Mutations in an antibody Fv against an Lrp/AsnC family regulator

The target is an Lrp/AsnC family transcriptional regulator from Tateyamaria sp.: MSTCVFIQIRCRPGTTYKVAEEITLREIHSELYSTSGAYDLLMKLYVPADQDVGKFINEHLLDIDGIERSMTTMTFKVF

The starting Fv, with VH and VL each numbered sequentially: VH: EVKLQESGGGLVQPGGSLKLSCATSGFSLDEFLMYWVRQTPEKRLEWVAYITAYDGRTYYPDTVKGRFTISRDNAKNTLYLQMSRLKSEDTAMYYCARYDFYTRESYWGQGTTVTVSS VL: DIVLTQSPSSLSASLGDTITITCHASQNIYFLLSWYQQKPGNIPKLLIYKADILLTGVPSRFSGSGSGTGFTLTISSLQPEDIATYYCQQNNKFSWTFGGGTKLEIK

Every structure and binding outcome described here is computed rather than measured.

The first design, VH T52→L/D55→S with VL N28→D/L32→H, underperforms the starting template in silico. In the template, VH T52 lies against target E21, with the like-charged VH D55 nearby, while VL N28 hydrogen-bonds to target Q51 and VL L32 rests on target H60. The mutant cannot be placed reliably on the target, so no single mutation can be blamed.

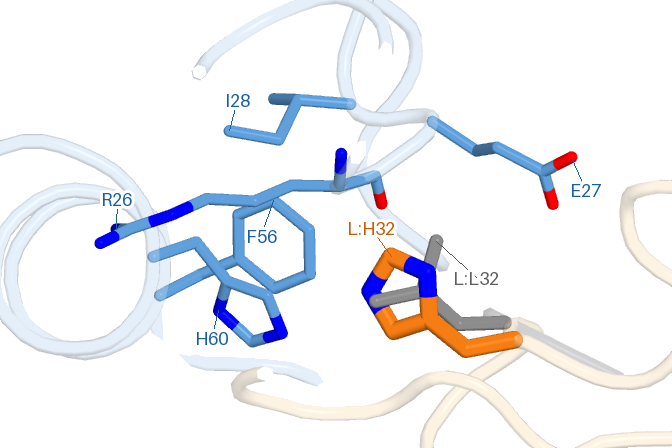
VL L32→H is shown near target I28, F56 and H60, with the old side chain gray, the new one orange and target residues blue. In every panel, a dashed line is a polar contact in that particular model; the description keeps to bonds found in a majority of the models.

VH Y99→R, in CDR-H3, outperforms the template in silico. The tyrosine only grazes target E27, whereas the arginine forms a salt bridge with it. Pairing this loop carboxylate with a positive charge plausibly explains the gain in this background, and the design becomes the template.

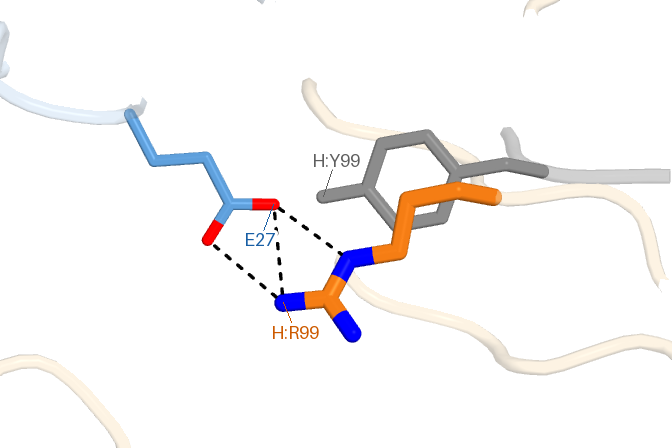
VH Y99→R is shown beside target E27.

With VL Y30→K/F31→H in CDR-L1, the design underperforms badly in silico. VL Y30 normally contacts target Q51, F56 and H60 and hydrogen-bonds to E59, while VL F31 covers target P48 and F56. No dependable pose emerges for the mutant; lysine and histidine are probably poor substitutes on this partly hydrophobic surface.

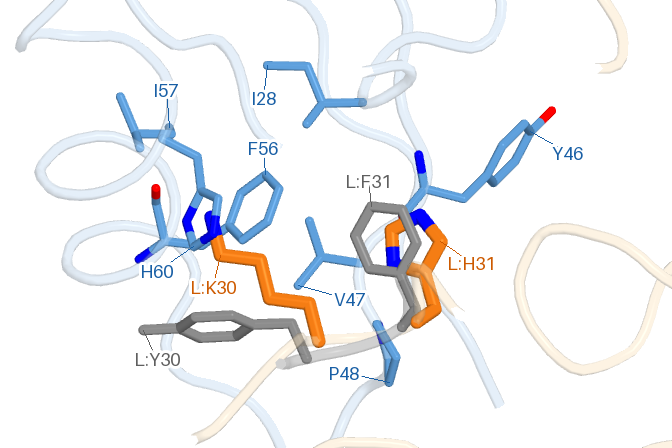
VL Y30→K/F31→H is laid onto the earlier pose near target P48, F56 and H60.

VL N91→T, in CDR-L3, underperforms in silico. The asparagine hydrogen-bonds to target E27, but the shorter threonine hardly reaches target R26 and E27. It appears to give up a polar contact for little in return.

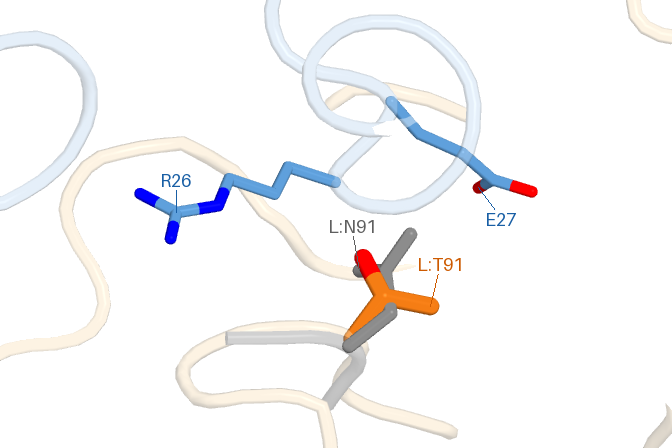
VL N91→T is shown with target R26 and E27.

Combining VH A53→I with VL L32→Q/N91→T/F94→P gives a design that outperforms the template in silico and replaces it. In CDR-H2, VH I53 keeps the backbone hydrogen bond to target E21 and adds packing there, while VH Y54 gains contacts with target Y17 and E21. VL L32 lay against target I28 and H60; glutamine instead touches F56 and uses its amide to hydrogen-bond to H60 and the R26 backbone.

VL T91 trades the hydrogen bond to target E27 for packing against R26 and E27, and VL P94 meets target R26 where phenylalanine met E22. Some contacts go, including that of VL F31 with target V47. Threonine 91 was unfavorable alone, so its effect may depend on its neighbors, and the credit belongs to the set.

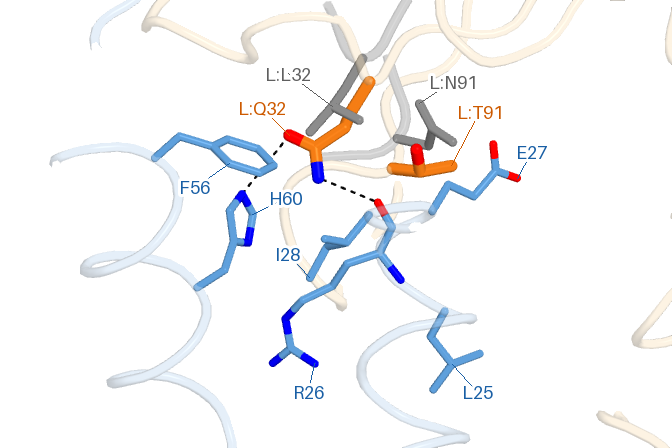
VL L32→Q/N91→T is shown among target R26, E27, F56 and H60.

The CDR-H3 pair VH F101→L/Y102→R performs about level with the template in silico and is not kept. Leucine preserves the phenylalanine's contacts with target E21 and T24 and adds L25, suggesting that a ring is dispensable here. Neither residue at VH 102 engages the target consistently.

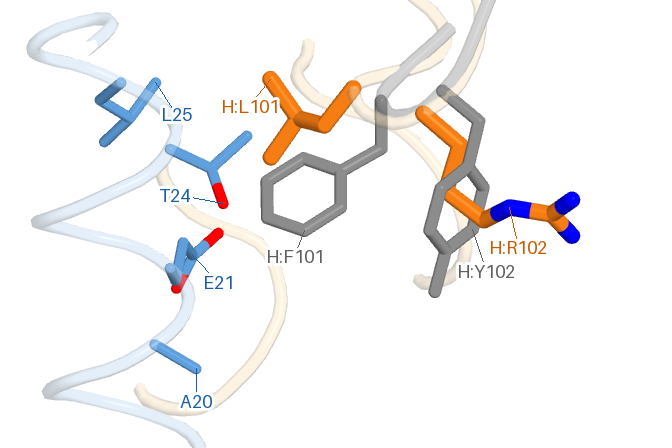
VH F101→L/Y102→R is shown with target E21, T24 and L25.

VH R57→Y with VL Y30→R/F31→T/W96→F underperforms by a wide margin in silico. The mutations remove the arginine that pairs with target E21 and E22, both CDR-L1 rings over target F56, and the tryptophan that hydrogen-bonds to the target L25 backbone. Any of these losses could matter, but the new pose is too uncertain to interpret.

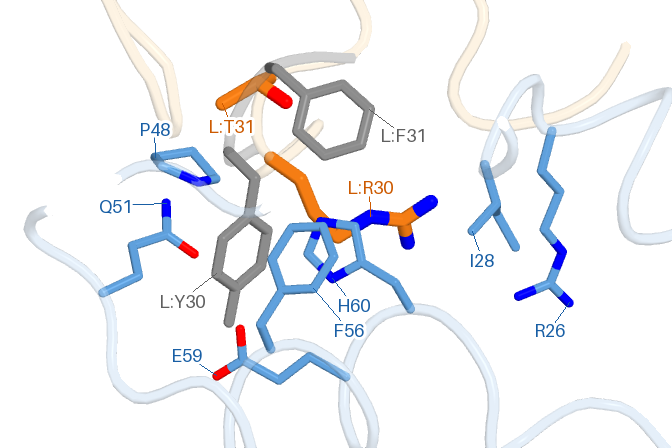
VL Y30→R/F31→T is shown with target P48, Q51, F56 and E59.

Next, VH G56→A with VL S95→M outperforms the template in silico, and both mutations are carried forward. Neither position, in CDR-H2 and CDR-L3 respectively, holds a stable target contact before or after. An effect on loop conformation is possible, but the contacts do not explain the gain.

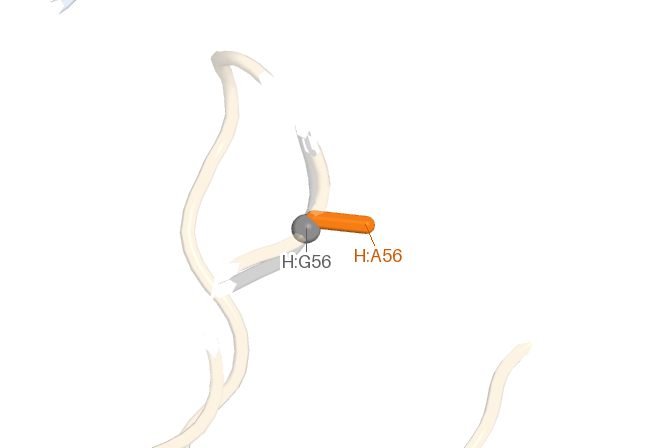
VH G56→A is shown with no target residue close enough to draw.

The design carrying VH I53→A and VL Q32→L/T91→N/W96→P strongly underperforms in silico. VH A53 loses packing against target E21, and VL L32 cannot make the glutamine's hydrogen bonds, although VL N91 regains its bond to target E27. Proline at VL 96 gives up both the packing and the backbone hydrogen bond at target L25. The cost of the reversions cannot be separated from that of losing the tryptophan.

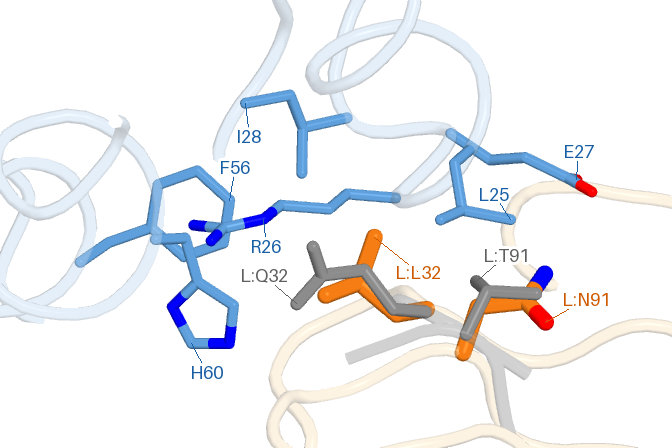
VL Q32→L/T91→N is shown near target R26, E27, I28 and F56.

Lengthening a CDR-H2 acid with VH D55→E makes the design underperform in silico. Aspartate only brushes target K18, while glutamate reaches it and forms a salt bridge. Elsewhere, however, VH Y50, VL Q32 and VL P94 lose their packing against target L25, F56 and R26 respectively. The new ion pair may come at the expense of the overall fit.

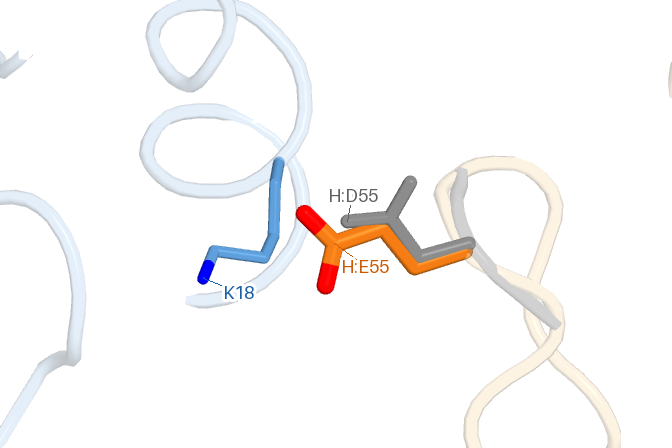
VH D55→E is shown beside target K18.

In CDR-L3, VL T91→N/P94→Y underperforms heavily in silico. Asparagine still contacts target R26 and E27 and adds a hydrogen bond to the L25 backbone, while tyrosine scarcely touches R26, where proline sat. VL W96 loses its own bond to that backbone, and VL Q32 lets go of target F56 and H60. New polar contacts from VL N92 and K93 apparently do not compensate.

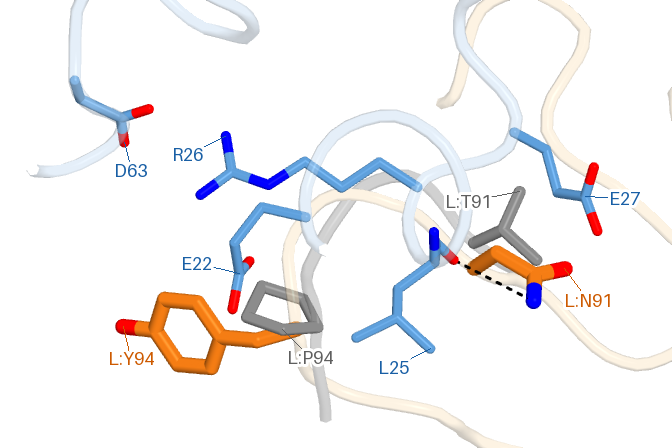
VL T91→N/P94→Y is shown with target L25, R26 and E27.

VH Y59→M with VL Y30→H/F31→V/Q32→Y also underperforms severely in silico. It removes the VH hydroxyl that bonds to target E22 and replaces the CDR-L1 residues gathered around target F56. The prediction settles on no trustworthy pose, as in the other designs that replace VL Y30 and F31.

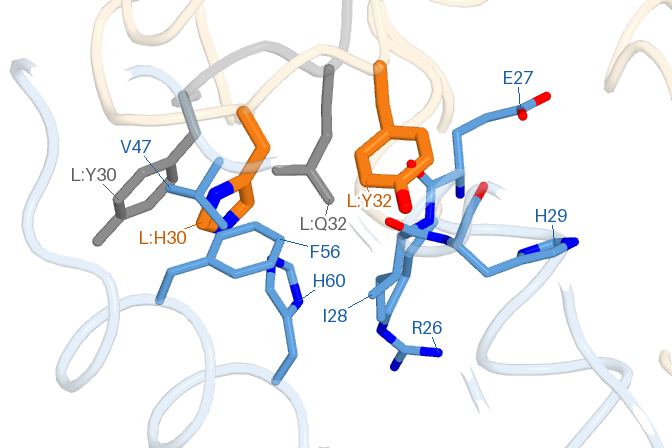
VL Y30→H/Q32→Y is laid onto the earlier pose near target R26, F56 and H60.

With VH I53→L/R99→Y and VL Q32→F/P94→L, the design underperforms in silico. VH L53 loses the backbone hydrogen bond to target E21, and VH Y99 replaces the salt bridge to target E27 with a hydrogen bond and packing. VL F32 lies against target F56 and H60 without the glutamine's hydrogen bonds, while VL L94 touches target L25 as well as R26. VH L33, Y50 and T52 all lose contacts, suggesting a looser fit along the target helix bearing E21 and L25.

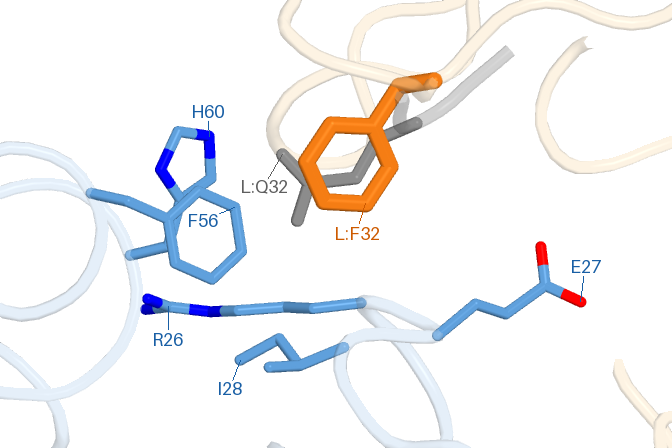
VL Q32→F is shown with target R26, F56 and H60.

VH R99→Y/F101→L roughly matches the template in silico and is not adopted. The salt bridge to target E27 dwindles to a glancing contact, while leucine again covers target E21, T24 and L25. VL T91 gains a hydrogen bond to the target R26 backbone, which may offset the loss.

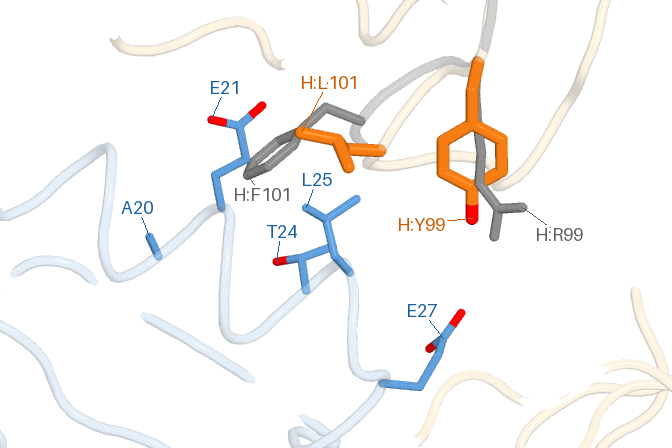
VH R99→Y/F101→L is shown with target E21, T24, L25 and E27.

The CDR-H2 mutation VH T52→N underperforms in silico. Both side chains rest against target E21, but with asparagine, VH Y54 loses its backbone hydrogen bond to that glutamate. VH R57 also loses its salt bridge to it and sits near the like-charged target K18. Threonine probably helps hold these neighbors in position.

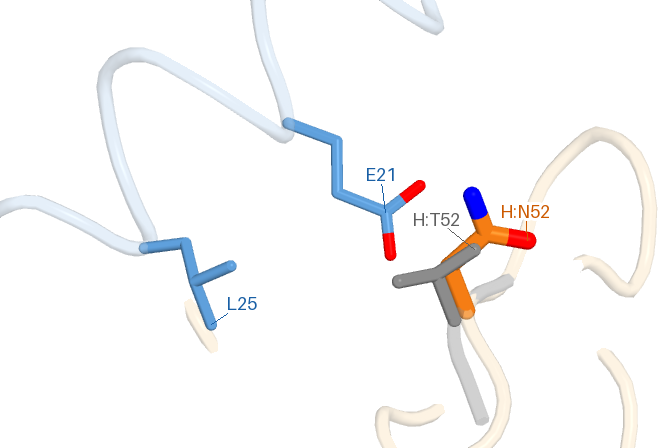
VH T52→N is shown near target E21 and L25.

On its own, VH R99→Y makes little difference in silico, and the template keeps arginine. Tyrosine again only skims target E27, and VL T91 again bonds to the target R26 backbone. The salt bridge thus seems less important than in the starting background, perhaps because VH R104 also pairs with target E27 in this template.

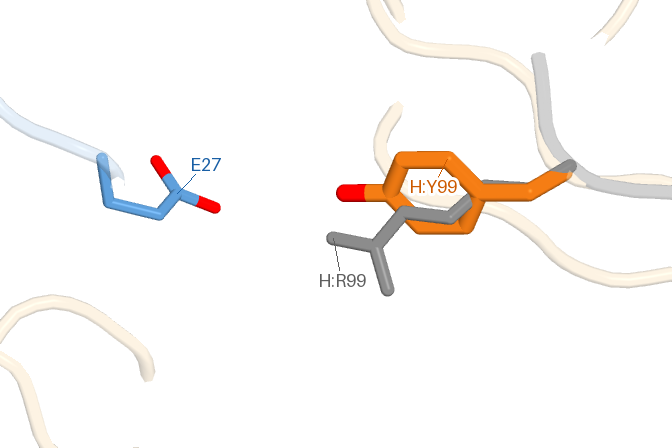
VH R99→Y is shown beside target E27.

VH A56→G with VL Q32→V/P94→L/W96→P greatly underperforms in silico. VH 56 still makes no lasting contact, and VL L94 meets target E22 and L25 instead of R26. VL V32 loses the glutamine's hold on target R26, F56 and H60, and VL P96 abandons target L25. Those losses are the likeliest cause, though neither is isolated.

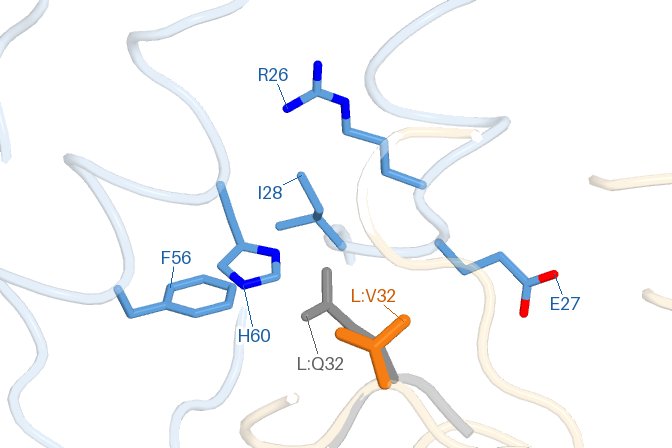
VL Q32→V is shown with target R26, F56 and H60.

The best design carries VH A53→I/G56→A/Y99→R and VL L32→Q/N91→T/F94→P/S95→M. It far outperforms the starting Fv in silico, with a confidently predicted interface.

Its sequence is: VH: EVKLQESGGGLVQPGGSLKLSCATSGFSLDEFLMYWVRQTPEKRLEWVAYITIYDARTYYPDTVKGRFTISRDNAKNTLYLQMSRLKSEDTAMYYCARRDFYTRESYWGQGTTVTVSS VL: DIVLTQSPSSLSASLGDTITITCHASQNIYFQLSWYQQKPGNIPKLLIYKADILLTGVPSRFSGSGSGTGFTLTISSLQPEDIATYYCQQTNKPMWTFGGGTKLEIK

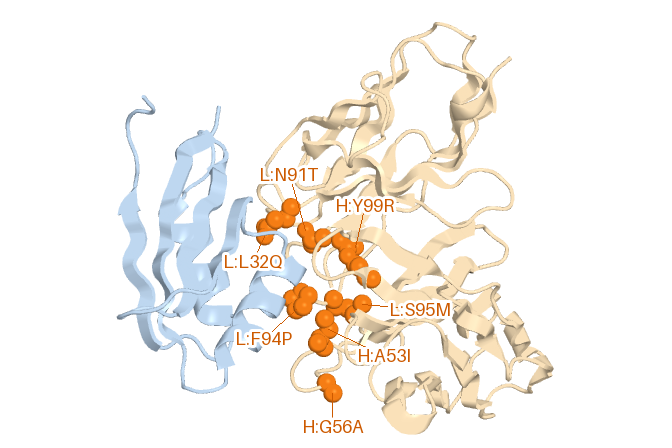
The final complex is shown with the target pale blue, the binder pale orange and side chains that differ from the start as orange spheres.

Along the target helix bearing E21, E22 and L25, the predictions favor a CDR-H2 that combines packing with partners for the acids: threonine at VH 52, isoleucine at 53, tyrosines at 54 and 59, and arginine at 57. VH 101 accepts phenylalanine or leucine. Arginine at VH 99 suits target E27, although tyrosine does about as well in the final background. VH A56 and VL M95 are favored as a pair, for no evident structural reason.

Around target F56, the predictions favor aromatic residues at VL 30 and 31 and a hydrogen-bonding glutamine at VL 32. Against target L25 to E27, they favor compact VL T91 and P94 together with VL W96. These VL preferences come mostly from combined mutations, so they are best treated as a set. The changes to avoid are replacing both CDR-L1 rings, putting proline at VL 96, and seemingly mild swaps such as VH T52→N or D55→E, which keep or add a local contact while costing others.